Client: What is the target, and where does the binder sit?

Consultant: The target is protein S100 from Gadiformes, the cod order, or possibly one domain of it. The site is mostly helical and largely hydrophobic, with some polar and charged residues. All structures and outcomes here are computed predictions, and none has been confirmed by experiment.

Client: The target sequence is: MQDPTPMEASLAILYGTFVKYASGEDDNDPTTISKKELAKLLEEQLPHLGGKKVLDCMMKTLDADQDGTLNFMEYSAMVTTLSMCLHMVCETQGE

The starting minibinder, 63 residues long, is: SKRRQARKMSPIFIPALASLGLSREISLKVLDRFANYLKRNYGYTEEDARELRRQFEEYVEEN

Backbone model:
């Protein structure tokens, strides 16, 4: 596929970004992302939404077993919630 | 229940919204839009929507 649609590209970037940061520093386990790796992801890729306070809330909410890591499904719940937030901001400012 | 699932969304949505540096007026309009979404799709009541607003205001005051 030579020219993906914007949605196809977005889905590939969503998963690819998770794997990039989950594989980054320590154990290179691409199935989980640590708090430290997620902080780096937020700082580098989502700077307008980020901050230590946002990260702390996300980890507390999403890390069900309290091991300091998120799997892709937990990370995806974060991303989908952020997506709704950004879209609703755009709707509010455009109306 | 869907309401319980939706309660995992507000702890992410509220800090994200607060971090964007929007005016209080715009932020509250966005929060109302989110509350309406939760009422339509996740079984939120008016009481749940009032609690969402209170949680946002508490977060902003503390941060």
């Amino acid at each position: 596929m030579q020219d993906p649609t914007p949605m196809e590209a977005s889905l590939a970037i969503l998963y690819g970004t998770f794997v990039k940061y989950a594989s980054g520093e320590d154990d290179n386990d691409p199935t989980t992302i640590s708090k430290k790796e997620l902080a780096k992801l937020l700082e580098e890729q989502l700077p307008h939404l980020g901050g230590k306070k946002v990260l702390d809330c996300m980890m507390k909410t999403l890390d069900a077993d309290q091991d300091g890591t998120l799997n892709f499904m937990e990370y995806s719940a974060m991303v989908t919630t952020l997506s709704m937030c950004l879209h609703m901001v755009c709707e509010t400012q455009g109306e | 229940s869907k309401r319980r699932q939706a309660r995992k969304m507000s702890p992410i949505f509220i800090p994200a919204l607060a971090s964007l540096g929007l005016s209080r007026e715009i932020s509250l309009k966005v929060l109302d839009r989110f509350a309406n979404y939760l009422k339509r799709n996740y079984g939120y009541t008016e009481e749940d929507a009032r609690e969402l607003r209170r949680q946002f205001e508490e977060y902003v005051e503390e941060n």

How do they meet?

Consultant: Binder helix 1 lays Ile12, Phe13 and Leu20 against the target, while helix 2 covers the stretch around target Met88 and Thr92. Each variant is compared with the parent sequence, meaning the best binder so far.

Client: What happens with p.Pro11Asn and p.Arg33Phe? Pro11 touches target Thr61. Arg33 lies against target Met88, forms salt bridges with Glu91 and Glu95, and hydrogen-bonds to Thr92.

Consultant: The predicted effect is strongly negative, and no reliable binding arrangement emerges. Phenylalanine cannot pair with glutamates, which may matter, though either substitution could be responsible.

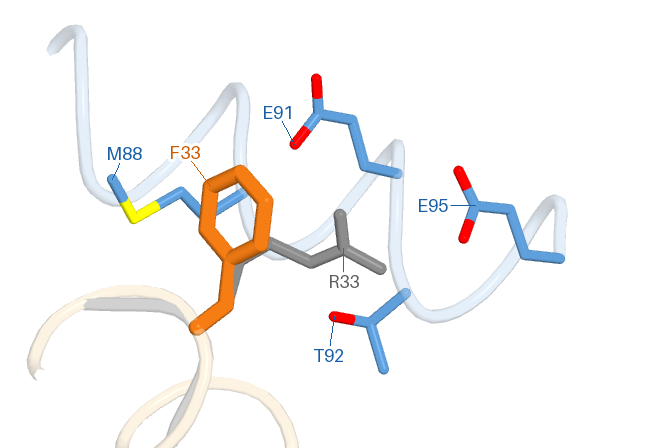
Binder p.Arg33Phe is overlaid on the parent pose near target Met88, Glu91 and Glu95, with the old side chain gray, the new one orange and target residues blue. Here and below, any dashes link polar atoms that lie close in one sampled model; only those that persist from model to model count as bonds in the text.

Client: And p.Leu20Tyr with p.Arg33Pro? Leu20 meets target His48, Leu49 and Leu86, while Arg33 holds those salt bridges.

Consultant: This variant ranks far lower, and its placement is uncertain. Proline removes the charge and probably disturbs helix 2, and tyrosine may crowd the leucine's space.

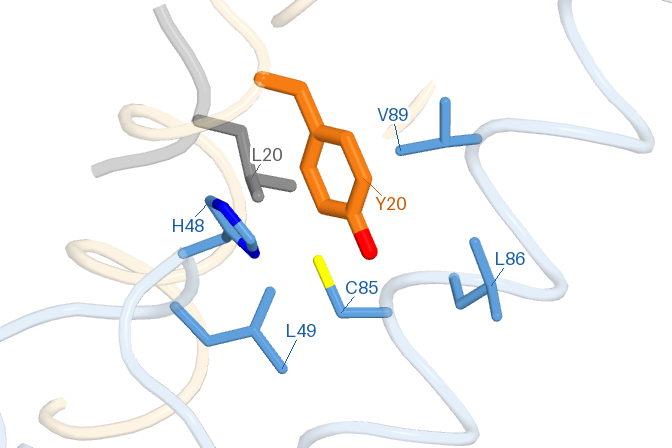
Binder p.Leu20Tyr appears with target His48, Leu49 and Leu86.

Client: What about p.Met9Gln and p.Phe13His? Met9 rests on target Met84, and Phe13 on target Thr81, Cys85 and Met88.

Consultant: Computed binding goes down sharply, leaving no dependable contacts to inspect. Both replacements are more polar, which likely suits this sulfur-rich, hydrophobic surface poorly.

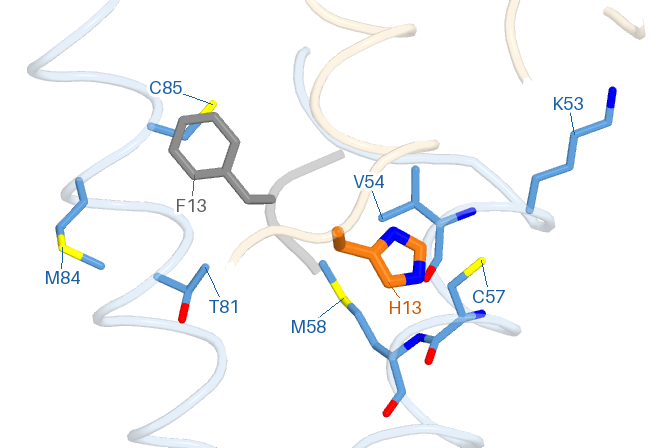
Binder p.Phe13His is overlaid on the parent pose beside target Thr81, Met84 and Cys85.

Client: How do p.Ser19Gln and p.Phe34Ile fare? Ser19 grazes the target around His48 and Leu49, and Phe34 contacts target Met88.

Consultant: The pair is predicted to be very harmful. With no trustworthy complex, contacts cannot explain why.

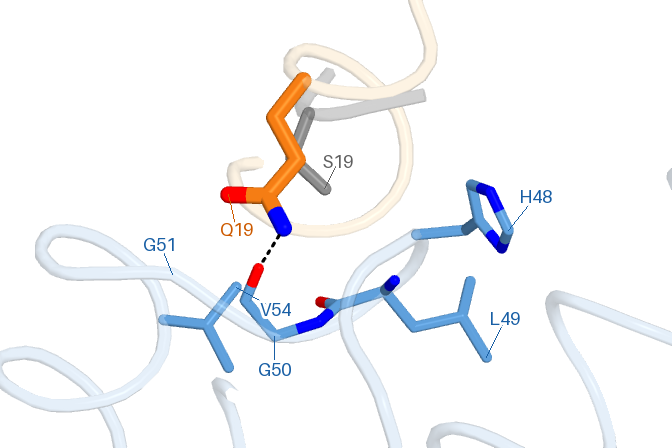
Binder p.Ser19Gln is shown near target His48, Leu49 and Val54.

Client: Consider p.Leu17Ile with p.Val30His. Leu17 touches target Cys85, and Val30 sits among target Met88, Val89 and Thr92.

Consultant: It is far inferior by the score, and the binder cannot be placed with confidence. Histidine may be too large and polar for the valine's niche, although branching close to the backbone at position 17 could also hurt.

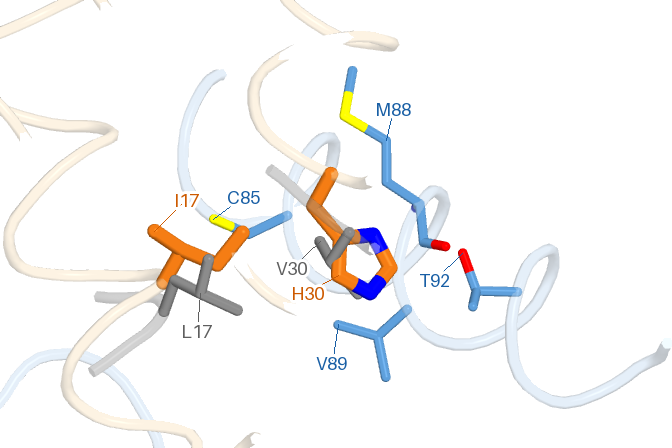
Binder p.Val30His and p.Leu17Ile appear with target Cys85, Met88, Val89 and Thr92.

Client: What of p.Pro11Lys and p.Arg33Lys? Pro11 contacts target Thr61, and Arg33 reaches target Met88, Glu91, Thr92 and Glu95.

Consultant: The predicted effect is positive, so this becomes the parent sequence. Lys11 still touches target Thr61. Lys33 lies against target Met88 and Thr92 and keeps the Glu95 salt bridge, while binder Ile12 loses target Met58. Removing proline may steady helix 1 as Lys33 preserves the positive charge, but neither substitution is tested alone.

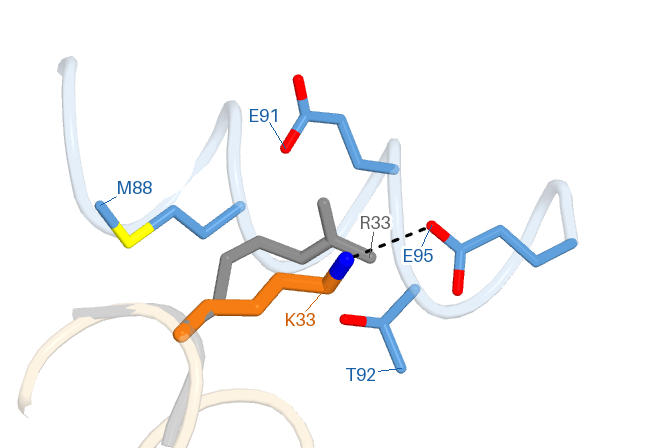
Binder p.Arg33Lys is shown with target Met88, Glu91, Thr92 and Glu95.

Client: And p.Glu58Arg with p.Glu61Ala? Both glutamates are in helix 3, without lasting target contact.

Consultant: They are predicted to be harmless, ranking about level, and the parent sequence stays. The new residues also make no persistent contact, which probably explains the indifference.

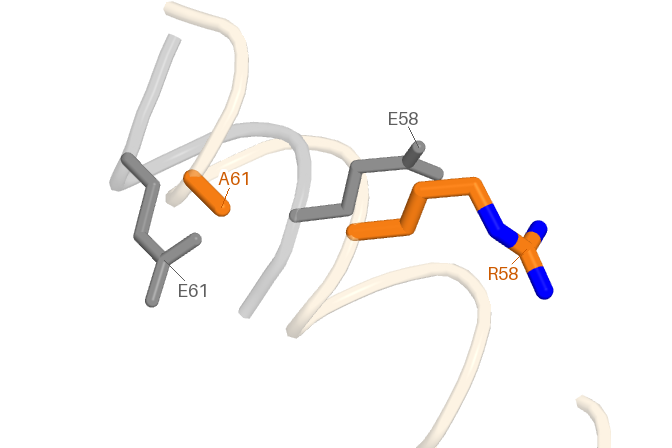
Binder p.Glu58Arg and p.Glu61Ala appear with no target residue close enough to draw.

Client: What do p.Ile12Met and p.Val30Ala do? Ile12 meets target Thr61, Leu62, Met78 and Thr81, and Val30 meets target Met88, Val89 and Thr92.

Consultant: Computed binding goes down steeply. Met12 adds target Met58 and Ala77, but Ala30 keeps only target Val89, and binder Lys11 loses target Thr61. Alanine may leave a gap, and flexible methionine may reach farther without fitting better.

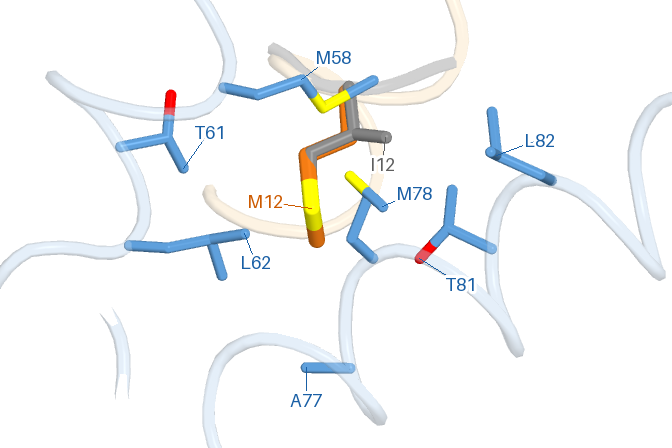
Binder p.Ile12Met is drawn among target Met58, Thr61, Leu62, Ala77, Met78 and Thr81.

Client: How about p.Pro15Val and p.Tyr37Phe? Pro15 touches target Cys57, and Tyr37 lies on target Met84 and Met88.

Consultant: This variant ranks higher and becomes the parent sequence. Val15 contacts target Val54, Cys57 and Met58, binder Ile12 regains target Met58, and Phe37 stays on the same methionines. Valine plausibly covers the hydrophobic patch more fully, while phenylalanine keeps the ring without a polar hydroxyl. Their contributions cannot be separated.

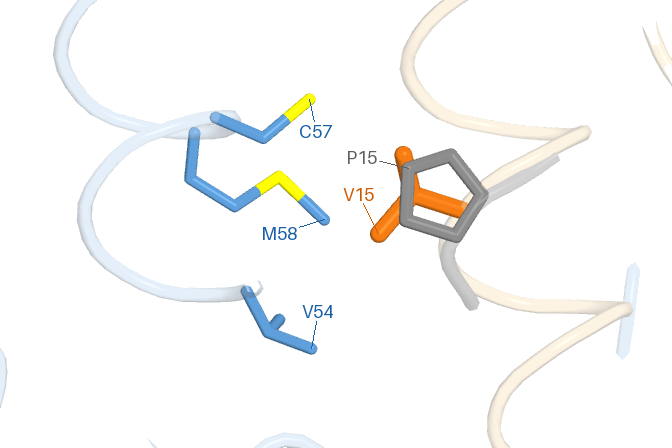
Binder p.Pro15Val appears beside target Val54, Cys57 and Met58.

Client: What follows from p.Ser19Phe and p.Phe37Ser? Ser19 only brushes target His48 and Leu49, while Phe37 covers target Met84 and Met88.

Consultant: The predicted effect is heavily negative. Phe19 settles against target His48, Leu49 and Gly51, but Ser37 hardly reaches target Met88, and helix 1 contacts shift. Losing the ring at position 37 may outweigh anything gained at 19.

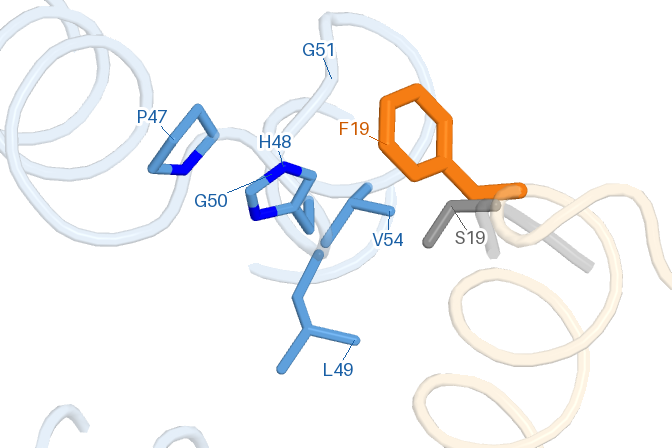
Binder p.Ser19Phe is shown near target His48, Leu49 and Gly51.

Client: And p.Ile12His with p.Phe13Asn? Ile12 now touches target Met58, Thr61, Met78 and Thr81, and Phe13 touches target Thr81, Met84, Cys85 and Met88.

Consultant: The variant ranks far lower, with no convincing docked arrangement. Polar side chains here probably undermine the hydrophobic center of the interface.

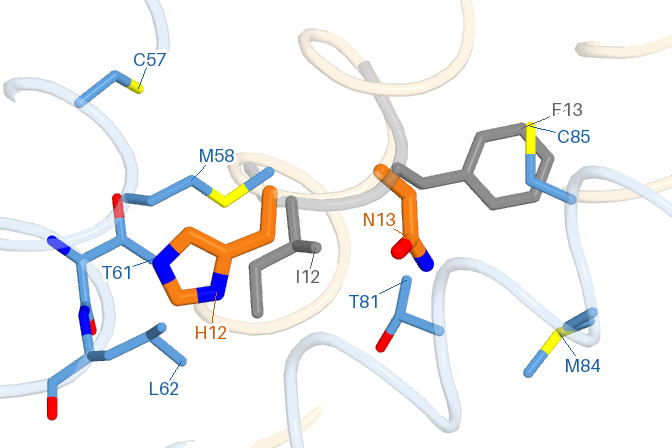
Binder p.Ile12His and p.Phe13Asn are overlaid on the parent pose near target Met58, Thr61, Thr81 and Cys85.

Client: Take p.Leu20Thr and p.Lys33His. Leu20 contacts target His48 and Leu86. Lys33 lies along target Met88, Glu91 and Thr92 and pairs with Glu95.

Consultant: Together they are predicted to be very harmful. Thr20 has no stable target contact, and His33 retains only target Met88. Threonine seems too short, and histidine, shorter than lysine and mostly uncharged, is likely a poor partner for glutamate.

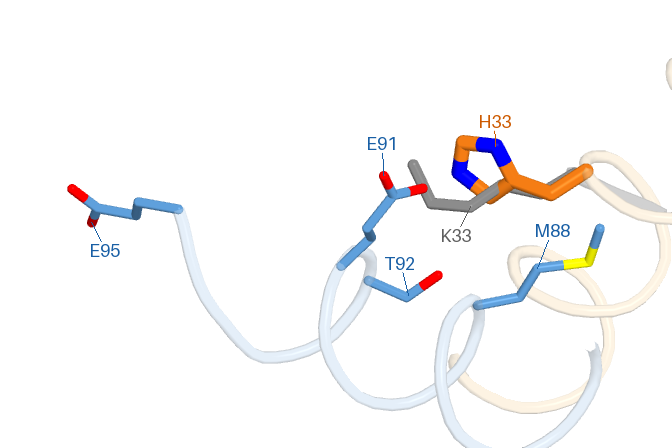
Binder p.Lys33His appears with target Met88, Glu91, Thr92 and Glu95.

Client: What about p.Ala16Leu and p.Val30Ser? Ala16 skims target Leu49, Leu82 and Cys85, and Val30 rests on target Met88, Val89 and Thr92.

Consultant: Computed binding goes down. Leu16 reaches target Leu49, Thr81 and Leu82. Ser30 keeps target Val89 and hydrogen-bonds to Thr92 but loses Met88. Binder positions 11, 12 and 15 also shed contacts, so the added bulk may displace helix 1 while serine offers less hydrophobic surface.

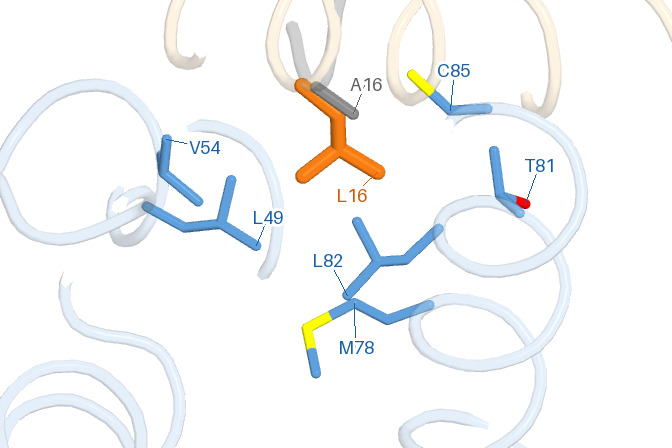
Binder p.Ala16Leu is drawn among target Leu49, Thr81, Leu82 and Cys85.

Client: How do p.Phe13His and p.Lys33Arg compare? Phe13 spans target Thr81, Met84, Cys85 and Met88, and Lys33 pairs with target Glu95.

Consultant: By the score, this variant is greatly inferior. Arg33 forms salt bridges with target Glu91 and Glu95, yet His13 keeps only target Cys85. Since the starting binder accommodates arginine, His13 is the likelier cause, though arginine may contribute.

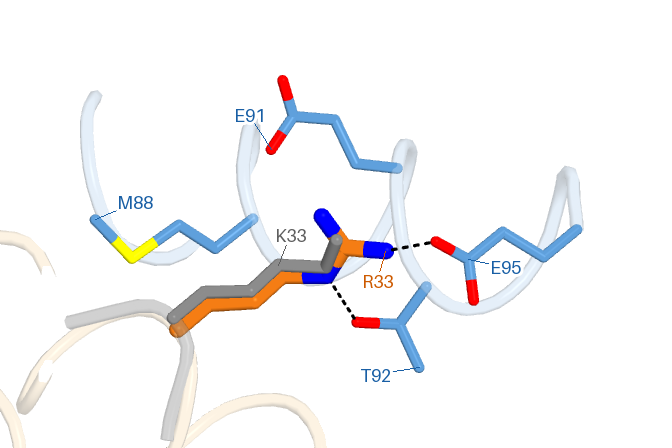
Binder p.Lys33Arg is shown beside target Met88, Glu91, Thr92 and Glu95.

Client: And p.Lys8Met with p.Phe13Asn? Lys8 lightly touches target Thr61, and Phe13 covers the patch around target Cys85.

Consultant: The predicted effect is strongly negative. Met8 gains a hold on target Thr61 and Leu62, but binder Lys11 and Ile12 lose that threonine, and Asn13 retains only target Cys85. This again suggests that position 13 needs a large nonpolar side chain.

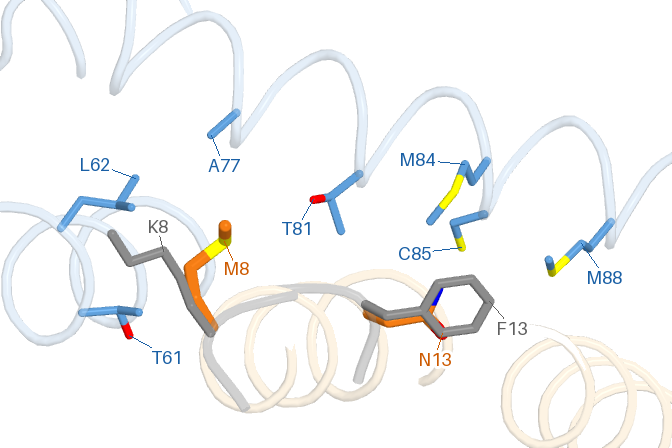
Binder p.Phe13Asn and p.Lys8Met appear with target Thr61, Leu62, Met84, Cys85 and Met88.

Client: What happens with p.Ile12Arg and p.Phe34Trp? Ile12 sits among target Met58, Thr61, Met78 and Thr81, and Phe34 now touches target Met84.

Consultant: Computed binding goes far down. Trp34 contacts target Met84 and Met88, while Arg12 meets target Leu62, Ala77 and Thr81 but loses Met58, Thr61 and Met78. A charge in this hydrophobic hollow is probably costly, though tryptophan's share is unknown.

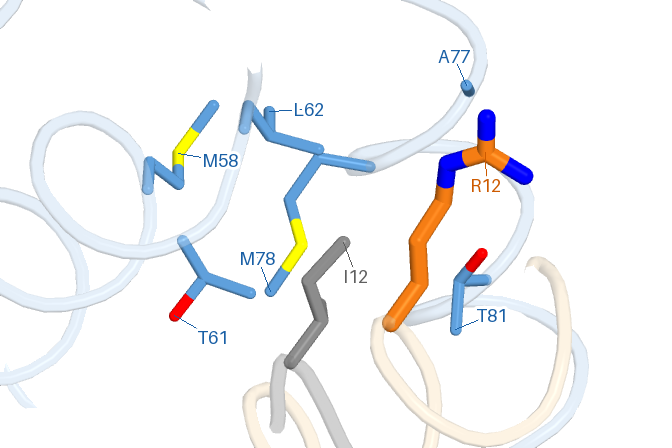
Binder p.Ile12Arg is drawn with target Met58, Leu62, Ala77, Met78 and Thr81.

Client: How about p.Lys8Ser and p.Phe37Ile? Lys8 grazes target Thr61, and Phe37 rests on target Met84 and Met88.

Consultant: This variant ranks lower. Ser8 stays marginal, and Ile37 only brushes those methionines. Hydrophobicity alone appears insufficient at position 37, where a ring probably supplies reach and a flat face for methionine sulfur.

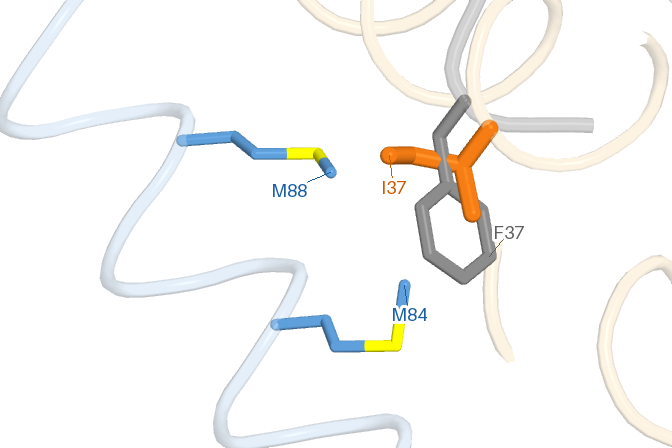
Binder p.Phe37Ile appears beside target Met84 and Met88.

Client: Which design is best overall?

Consultant: The one carrying p.Pro11Lys, p.Pro15Val, p.Arg33Lys and p.Tyr37Phe. It ranks far higher than the start, and its interface is predicted with confidence. Its sequence is: SKRRQARKMSKIFIVALASLGLSREISLKVLDKFANFLKRNYGYTEEDARELRRQFEEYVEEN

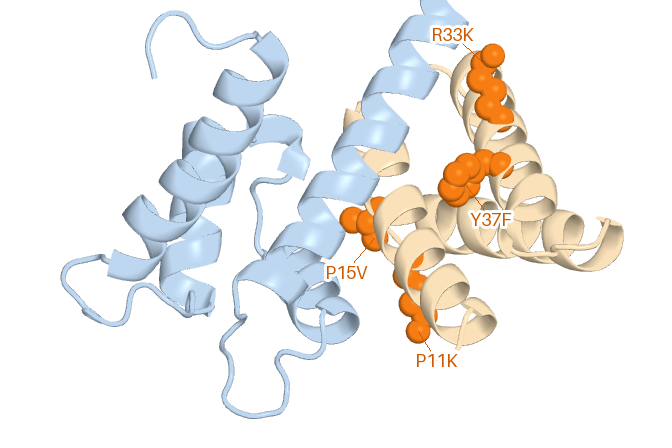
The whole final complex shows the target in pale blue, the binder in pale orange and side chains that differ from the start as orange spheres.

Client: So what does this target want from a binder?

Consultant: Substitutions come in pairs here, so preferences at single positions are inferences. On binder helix 1, the predictions favor a hydrophobic face: branched aliphatic residues at 12 and 15 near target Met58, phenylalanine at 13 over target Cys85, and leucine at 20 against target Leu86. Both improving variants also remove a proline from this helix, at 11 or 15.

On helix 2, they favor valine at 30 beside target Val89, aromatic rings at 34 and 37 by target Met84 and Met88, and a long, positively charged side chain at 33 facing target Glu95. They disfavor polar or charged residues at 12 and 13, smaller or much bulkier ones at 20 and 30, and loss of the charge at 33 or the ring at 37. New contacts elsewhere do not appear to repay those losses.